# Design review of a nanobody against a Lachnospiraceae DUF6935 protein

The starting design was a 119-residue nanobody (VHH) set against a DUF6935 domain-containing protein from unclassified Lachnospiraceae. All structures and effects on binding described here came from computational prediction, not laboratory measurement.

Target sequence, possibly one domain of the protein: MSAYTFDKLPSTVEEFKACPYLDLKDAHNTFAMFIVALEIFVQNQEAGIECINILRGPVPMSPMDVSFLKERLSDKKYLPMVYLNGATPANNYTPSAPLTIVTKEDPAPQYAGGDNFRRVFVKQEGFDNPRYATFRSKGNDWFIYEYSGILMSVKTPAKEDPWS

Starting nanobody: EVQLQESGGGLVQAGGSLRLSCAASGRTFSINPMGWFRQAPGKEREFVAEIILEFGITYYADSVKGRFTISRDNAKNTVYLQMNSLKPEDTAVYYCAALDLSDEPTYYWGQGTQVTVSS

Modelled complex:
């Protein structure tokens, strides 16, 4: 289990690149920075794409990957905040201070796809079951490889729920 | 509990095709993903293919990419592995796998189905 704490999330490509957690030698670091990059994306798509592609390394997002990301996040700009501590449907995904991303170990790493594959798990109040993303290594670096599970639907925030 | 039932294995000539099926039953509502692993004699079980059930997004081991296709029928809780351009090195027992993401993530396995590719 790893925890990543911020006074303020990086909000530009320059701030993202300067973030001390941007150390790709640990897939958990890459995961935490992916959540940051998603928040940059919902604020500025071009900047977010650049940040995500740093985490993708040798295989940048295809046009189809970019289109999928836009589709998932265009009407759910709160989705990156779901992954920060204290963000719940009831508080419209307003995270607690300090801003904290928490990652969990893969309970069955032998099934992640081989020695050059890792999974990083996550659980937060916006969804019932743990989720994960998959990372692929090149050299000593772990790049994000499959992340669609992070983009799955979450519980509707209270102010958007007609029954709340 | 989740129960997985494979079918579709058999003997096939090199260059041929087979289609494997895996039906999931029981408490399947927290299963994601489903996929296939294989184990050849004297080797460790290796990943083959996986499908993320919500979006139907797939990924493959490098050794099968372009030749194998995983797909799903969510109404039947069933995934398929279409295996084309089969090679002798694809000979293995193929296991269906399902990850139950509830409280303690747990893998469920089928009994396996033999695929034998003759030259």
């Amino acid at each position: 289990m790893s925890a990543y704490t911020f006074d303020k999330l990086p909000s530009t490509v320059e701030e993202f690149k300067a973030c001390p957690y941007l150390d790709l030698k640990d897939a958990h670091n890459t995961f935490a920075m992916f959540i940051v990059a998603l928040e940059i994306f919902v604020q500025n798509q071009e900047a977010g794409i650049e940040c995500i592609n740093i985490l993708r390394g040798p295989v940048p997002m295809s046009p189809m990957d970019v289109s999928f990301l836009k589709e998932r996040l265009s009407d759910k700009k709160y989705l990156p905040m779901v992954y920060l501590n204290g963000a719940t449907p009831a508080n419209n995904y307003t995270p607690s201070a300090p801003l904290t991303i928490v990652t969990k170990e893969d309970p069955a790493p032998q099934y992640a796809g081989g020695d050059n594959f890792r999974r990083v798990f996550v659980k937060q109040e916006g969804f019932d079951n743990p989720r994960y993303a998959t990372f692929r290594s090149k050299g000593n670096d772990w790049f994000i490889y499959e992340y669609s599970g992070i983009l799955m639907s979450v519980k509707t925030p209270a102010k958007e729920d007609p029954w709340s | 509990e989740v129960q997985l039932q494979e079918s579709g294995g058999g003997l096939v000539q090199a260059g041929g095709s087979l289609r494997l099926s895996c039906a999931a039953s029981g408490r399947t509502f927290s299963i994601n993903p489903m996929g296939w692993f294989r184990q050849a004699p004297g080797k460790e079980r290796e990943f083959v293919a996986e499908i993320i059930l919500e979006f139907g997004i797939t990924y493959y081991a490098d050794s099968v990419k372009g030749r194998f296709t995983i797909s799903r029928d969510n109404a039947k809780n069933t995934v398929y592995l279409q295996m084309n351009s089969l090679k002798p090195e694809d000979t293995a027992v193929y296991y269906c796998a399902a990850l139950d993401l509830s409280d303690e993530p747990t893998y469920y396995w089928g009994q396996g189905t033999q695929v034998t590719v003759s030259s």

Residues are numbered sequentially along each chain, without an antibody numbering scheme.

The nanobody met the target with both loops and framework. In CDR2, Glu54, Phe55 and Ile57 covered a patch formed by target Phe68, Arg72, Ser148 and Met152, while Tyr59 lay against target Tyr145 and Glu146. Binder Pro33 and Glu50 met target Tyr132. In CDR3, Pro105 rested on target Pro107 and Phe121, and Tyr107 reached target Ala108, Tyr111 and Arg119. From the framework, Phe37 and Trp109 touched target Tyr111, Phe47 lay on target Gly113, and Asp62 formed a salt bridge with target Arg136, which also sat near the like charge of binder Lys65.

Each trial was built on, and compared with, the best design so far, called the baseline.

## Trial 1: F29S and I57R

Together, the F29S and I57R swaps improved predicted binding relative to the starting design. Binder position 29, in CDR1, had no steady target contact before or after. In CDR2, Ile57 had touched only target Phe68. Arg57 kept that contact, reached target Ser148 and formed salt bridges with target Asp65 and Glu146. A long, positive side chain suited this acidic patch and was the likelier source of the gain, although the swaps were not separated. Both entered the baseline.

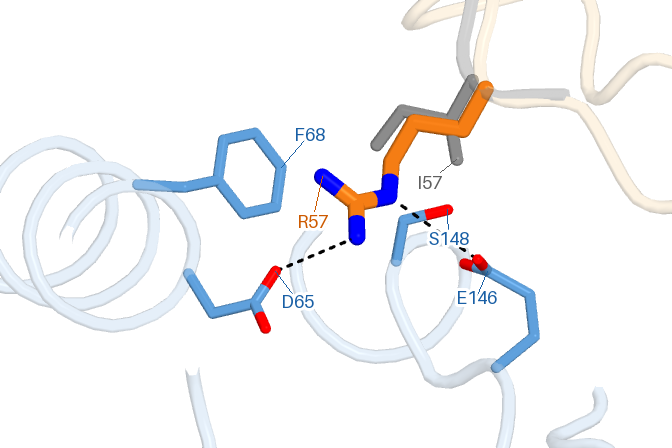
I57R beside target Asp65, Phe68, Glu146 and Ser148, with the old side chain in gray, the new one in orange and target residues in blue. Dashes in these pictures mark polar contacts in a single prediction; a bond that most other predictions lack is treated as absent in the text.

## Trial 2: F55M

With F55M, the binder was predicted to grip the target far less well than the baseline. Phe55 in CDR2 had nestled against target Phe68, Arg72, Ser148, Leu151 and Met152, and methionine reached all but Leu151. A flexible chain probably filled this broad patch less well than a flat aromatic ring. Phenylalanine stayed.

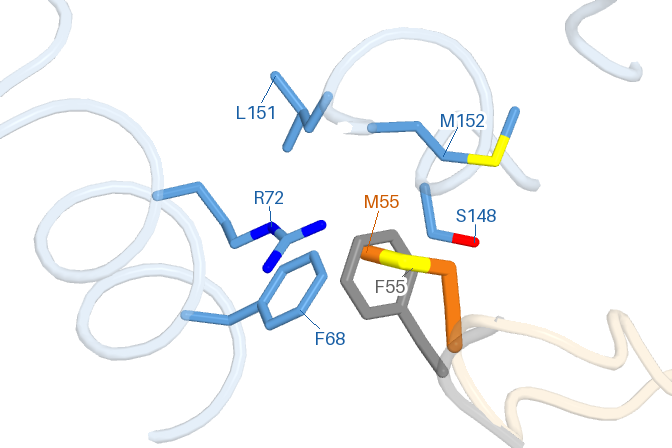
F55M among target Phe68, Arg72, Ser148, Leu151 and Met152.

## Trial 3: Y107V

The binder bearing Y107V fell far short of the baseline in predicted binding. Tyr107 in CDR3 had leaned on target Ala108 and Tyr111 and hydrogen-bonded to target Arg119. Valine preserved the packing but had neither the reach nor the hydroxyl for that bond, a plausible cause of the loss. The swap was dropped.

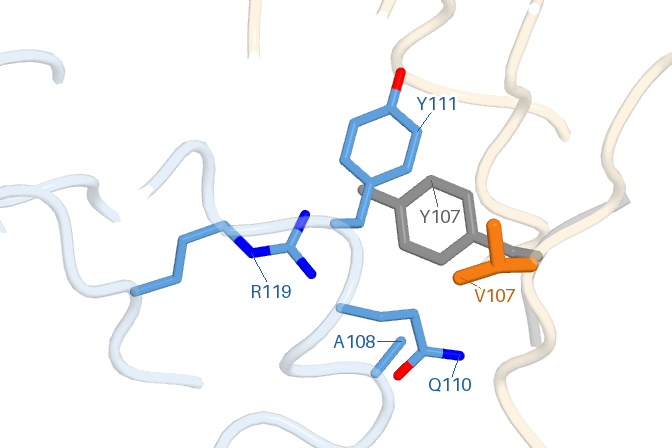
Y107V with target Ala108, Gln110, Tyr111 and Arg119.

## Trial 4: S102Y

S102Y was computed to be about neutral for binding. Ser102 in CDR3 had only grazed target Asn129 and Pro130, and tyrosine merely brushed the asparagine. The position appeared to lie at the rim of the interface, where a large ring found little to engage. The baseline was unchanged.

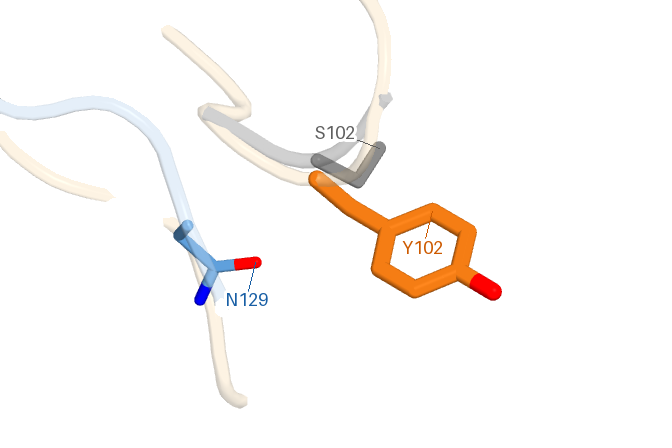
S102Y near target Asn129.

## Trial 5: L101I

With L101I introduced, predicted affinity fell steeply. Leu101 in CDR3 had been in light contact with target Phe121, Asn129, Pro130 and Tyr132. Isoleucine pressed more closely on target Phe121, Pro130 and Tyr132, but binder Pro105 lost its own contact with that phenylalanine. Branching next to the backbone may have shifted the loop, giving closer local packing at the expense of overall fit. Leucine was retained.

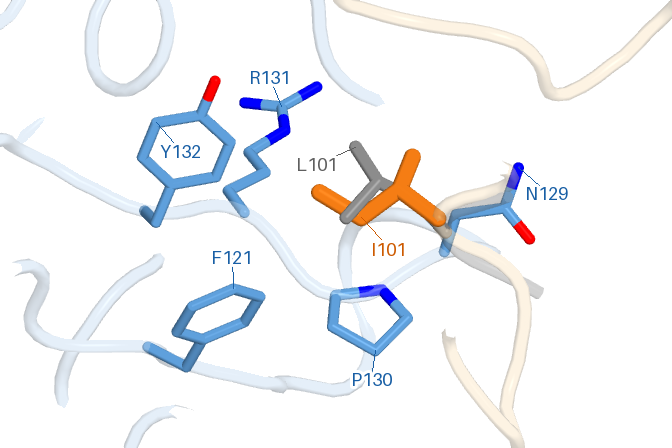
L101I with target Phe121, Asn129, Pro130 and Tyr132.

## Trial 6: L99I

Compared with the baseline, the binder carrying L99I showed a large loss of predicted affinity. Leu99 in CDR3 had sat just within reach of target Arg119, Phe121 and Tyr132. The variant could not be placed reliably on the target, so its contacts offered no explanation. It was set aside.

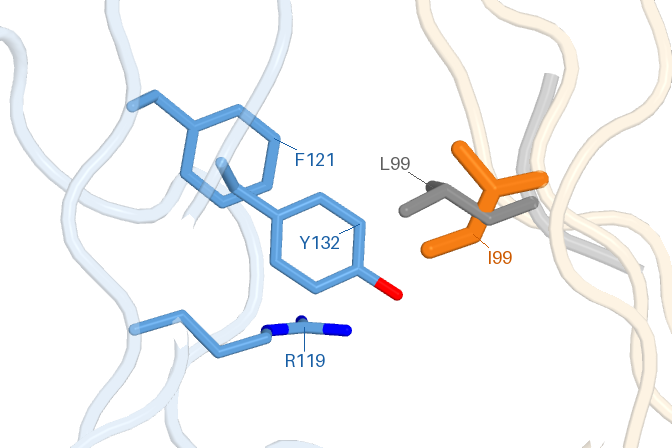
L99I laid onto the earlier design's pose, near target Arg119, Phe121 and Tyr132.

## Trial 7: L101F

The effect of L101F was to reduce modelled binding sharply. The ring settled on target Asn129 and Pro130 but gave up leucine's light contact with target Phe121 and Tyr132. Further along CDR3, Tyr107 came away from target Ala108. New hydrogen bonds from binder Glu54 to target Ser153 and from binder Lys65 to target Tyr145 did not compensate. As with isoleucine, a different hydrophobic shape seemed to disturb the rest of the loop, and the baseline stood.

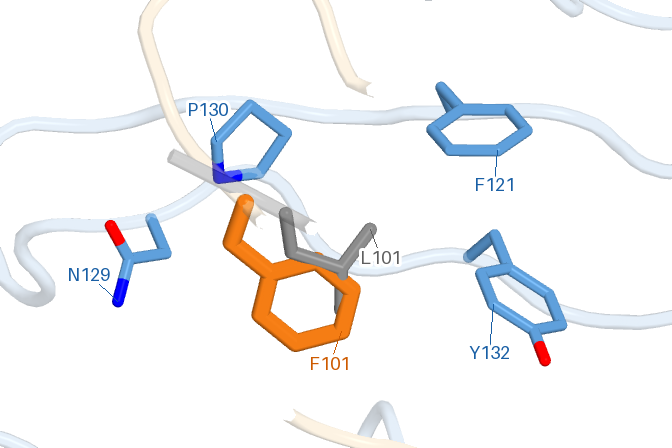
L101F beside target Phe121, Asn129, Pro130 and Tyr132.

## Trial 8: P33Y

With P33Y, the binder was expected to hold the target about as well as the baseline. Pro33 in CDR1 had rested on target Tyr132. Tyrosine kept that contact, hydrogen-bonded to the same residue's backbone and reached target Met152. Binder Asn32, Glu50 and Glu54 also gained contacts, while binder Pro105 left target Phe121. Gains and losses may have offset each other, and the swap was not carried forward.

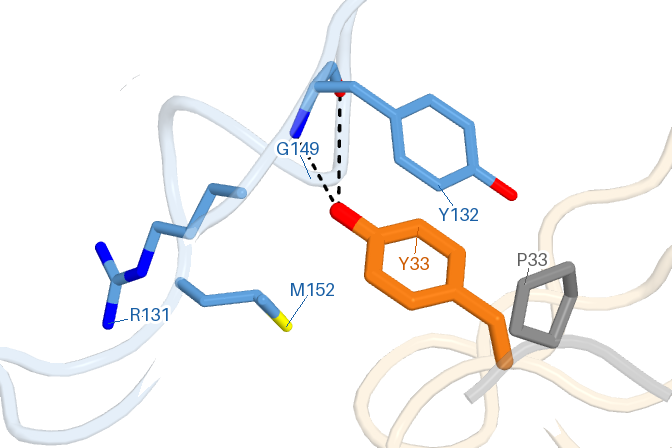
P33Y with target Arg131, Tyr132, Gly149 and Met152.

## Trial 9: Y59M

Y59M was a large gain for predicted binding. Tyr59 in CDR2 had lain against target Tyr145 and Glu146. Methionine stayed on target Tyr145, left the glutamate and reached target Phe117 and Thr134, while binder Arg57 now packed against target Glu146 as well as pairing with its charge. The slimmer, flexible side chain probably fitted this largely nonpolar strand surface better, and may have made room for the arginine. The baseline now carried F29S, I57R and Y59M.

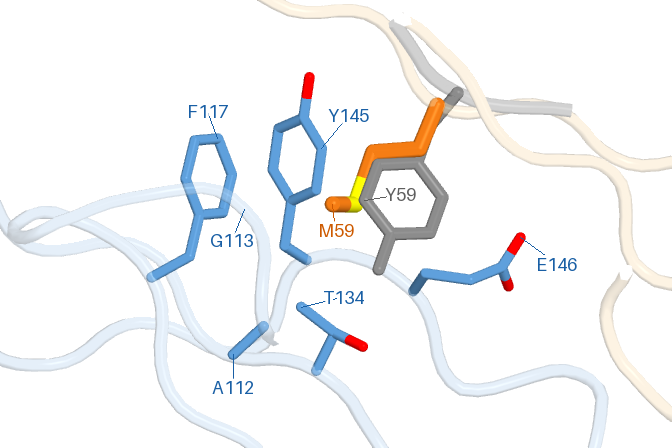
Y59M among target Phe117, Thr134, Tyr145 and Glu146.

## Trial 10: R57D

Once R57D was introduced, computed affinity fell. Binder Arg57 had formed salt bridges with target Asp65 and Glu146 and touched target Phe68. Aspartate lost these interactions and put a negative charge beside target Glu146, which also lost its contact with binder Ile52. This supported the inference that the patch preferred a long, positive side chain. Arginine stayed.

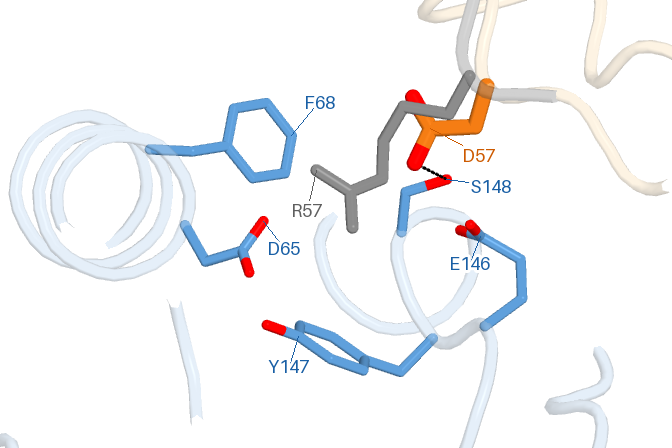
R57D with target Asp65, Phe68, Glu146 and Ser148.

## Trial 11: Y107F

Against the baseline, the binder carrying Y107F showed a large drop in modelled affinity. The ring still lay on target Ala108 and Tyr111 and touched target Arg119, but without a hydroxyl it could not form the hydrogen bond. Binder Arg57 also lost its salt bridge to target Glu146. That distant change may have contributed, but the missing hydrogen bond was the feature shared with Y107V. Tyrosine was kept.

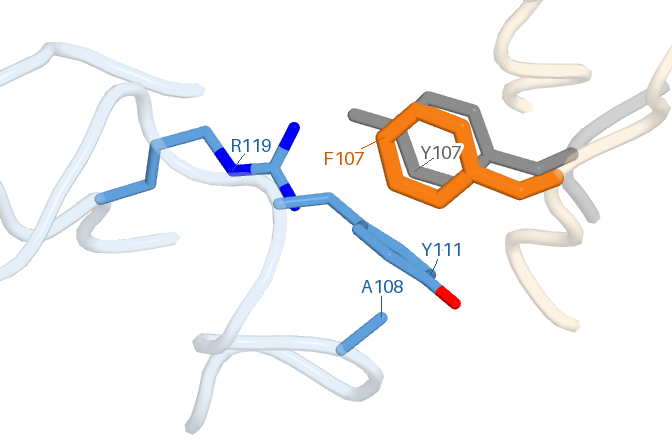
Y107F beside target Ala108, Tyr111 and Arg119.

## Trial 12: P33I and F55I

The binder bearing P33I and F55I underperformed the baseline in predicted binding. Binder Ile33 touched target Tyr132 as proline had, whereas binder Ile55 lacked the ring's contact with target Arg72. Binder Ile52 and Arg57 both lost hold of target Glu146, though binder Glu50 and Glu54 gained hydrogen bonds. Removing the ring may have unsettled CDR2, but neither swap could be blamed alone, and neither was kept.

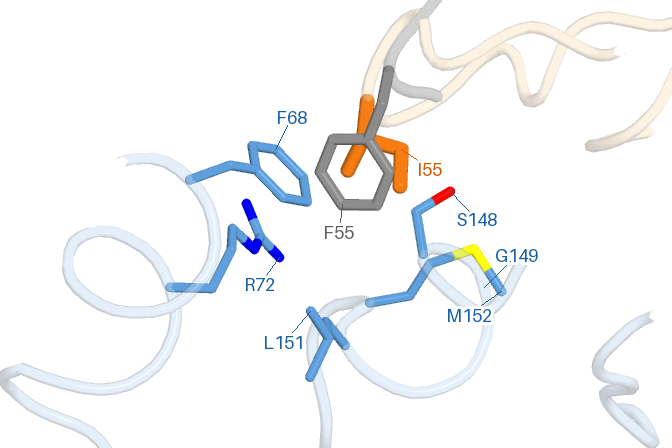
F55I among target Phe68, Arg72, Ser148 and Met152.

## Trial 13: Y107D

Y107D greatly weakened predicted binding relative to the baseline. Aspartate remained against target Ala108 and Tyr111, but hydrogen-bonded to target Gln110 instead of target Arg119. Despite its opposite charge, it made no salt bridge with that arginine, probably because it was too short. Packing also shifted around binder Phe55, Arg57 and Leu99 without making up the loss. The swap was discarded.

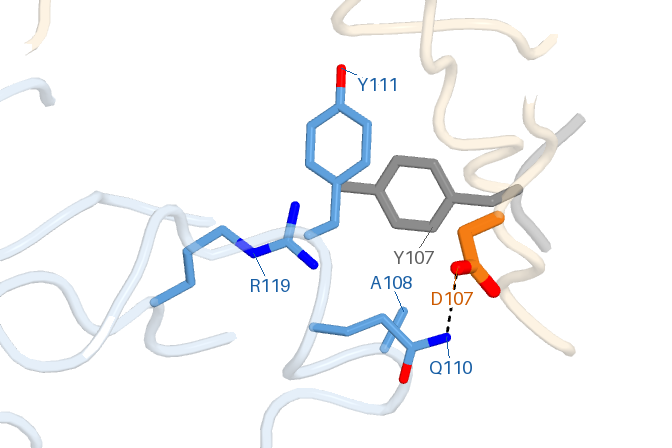
Y107D with target Ala108, Gln110, Tyr111 and Arg119.

## Trial 14: E54K and M59A

With E54K and M59A, the binder's modelled grip was far weaker than the baseline's. Binder position 54 touched target Met152 with either charge. Binder Ala59, however, lost target Phe117 and Thr134 and only skimmed target Tyr145. Vacating the surface that methionine had covered was the more visible explanation, though a cost from the charge reversal could not be excluded. Both swaps were dropped.

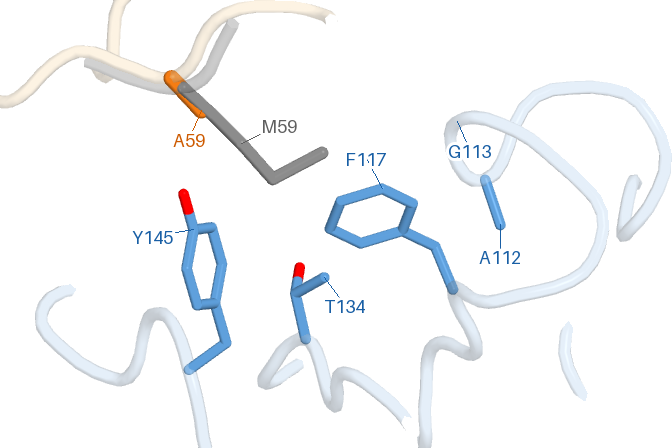
M59A near target Phe117, Thr134 and Tyr145.

## Trial 15: S30D and I52N

The pairing of S30D and I52N was a loss for predicted binding. In CDR1, Asp30 turned a glancing contact with target Asn129 into packing and a hydrogen bond. In CDR2, Asn52 gave up isoleucine's contact with target Glu146 and only brushed target Ser148, Gly149 and Met152. Binder Arg57 and Leu101 also lost packing, while binder Glu50 and Glu54 gained hydrogen bonds. The lost packing may have outweighed the new polar contacts, but the swaps were not tested singly. The baseline stood.

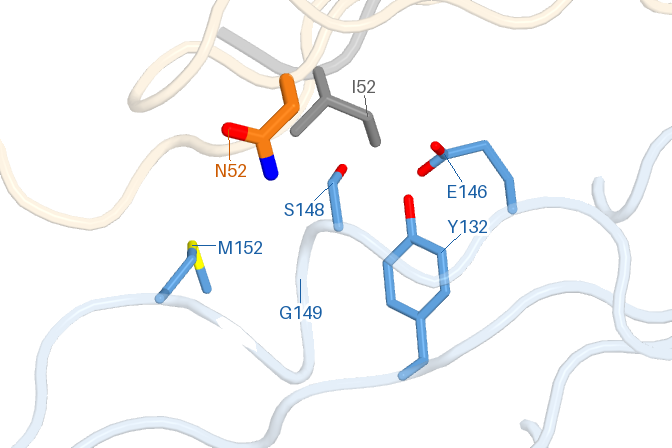
I52N with target Tyr132, Glu146, Ser148, Gly149 and Met152.

## Trial 16: Y107I

With Y107I in place, expected affinity fell far below the baseline's. Isoleucine touched target Ala108 and Tyr111 but could not hydrogen-bond to target Arg119, and binder Arg57 slipped off target Phe68. As with valine, phenylalanine and aspartate, keeping the local packing was apparently not enough without that bond. Tyrosine remained.

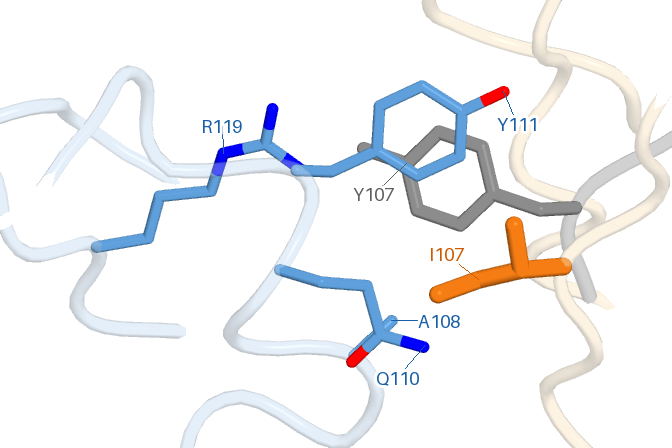
Y107I beside target Ala108, Gln110, Tyr111 and Arg119.

## Trial 17: P33E

In comparison with the baseline, the binder carrying P33E showed a loss of predicted affinity. Glutamate exchanged proline's packing on target Tyr132 for a hydrogen bond to it and a salt bridge with target Arg119. Binder Leu99 gained packing on target Tyr132, while binder Glu54 left target Met152. These contacts did not clearly explain the loss, though stripping water from the new charge may have cost more than the bonds returned. Proline stayed.

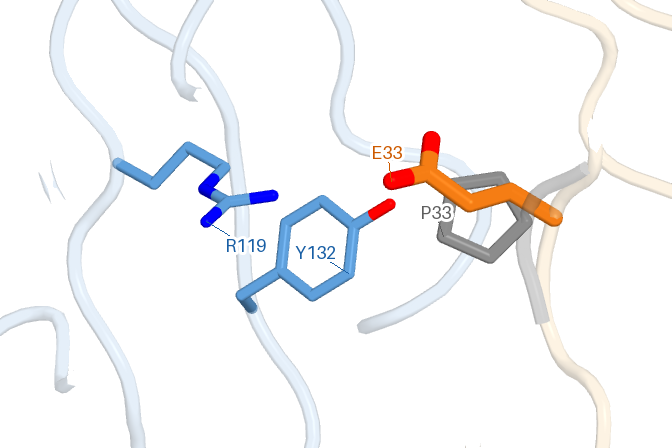
P33E with target Arg119 and Tyr132.

## The design with F29S, I57R and Y59M

The best design overall came from trial 9. Its predicted binding was far better than that of the start, and its interface was modelled with confidence.

Final nanobody: EVQLQESGGGLVQAGGSLRLSCAASGRTSSINPMGWFRQAPGKEREFVAEIILEFGRTMYADSVKGRFTISRDNAKNTVYLQMNSLKPEDTAVYYCAALDLSDEPTYYWGQGTQVTVSS

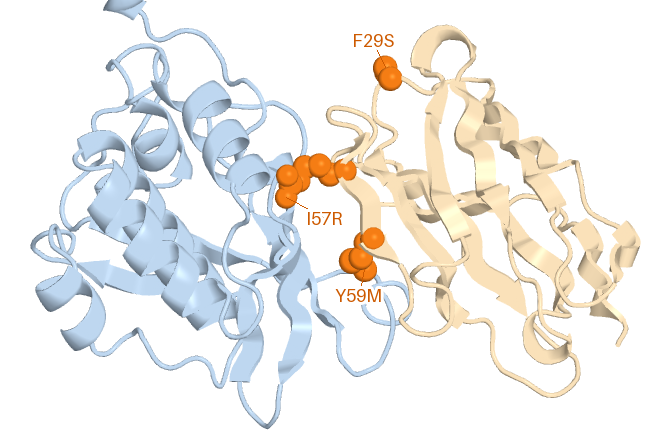
The whole final complex, with the target in pale blue, the binder in pale orange and the side chains changed by F29S, I57R and Y59M as orange spheres.

## What the predictions favored

In CDR2, the predictions favored an aromatic ring at position 55 against target Phe68, Arg72 and Met152, and a long, positive side chain at 57 reaching target Asp65 and Glu146. At 59 they favored flexible, nonpolar methionine over target Phe117, Thr134 and Tyr145, the only gain traced to a single swap. Hydrophobic binder Ile52 also looked worth keeping, though the evidence came from a paired change.

In CDR3, they favored tyrosine at 107, with its ring on target Ala108 and Tyr111 and its hydroxyl available to target Arg119. Every replacement tried there was a large predicted loss. Binder Leu99 and Leu101 were similarly sensitive despite their light contacts. Tyrosine was tolerated without benefit at binder positions 33 and 102, and the framework contacts were never varied.

The changes to avoid were negative charge at binder positions 33, 57 and 107, loss of the ring at 55, reshaping of the CDR3 leucines and, less certainly, trimming 59 to alanine. Added hydrogen bonds often came with no predicted gain, so the better guide was whether a swap preserved the CDR2 packing, the salt bridges of binder Arg57 and the bond from binder Tyr107 to target Arg119.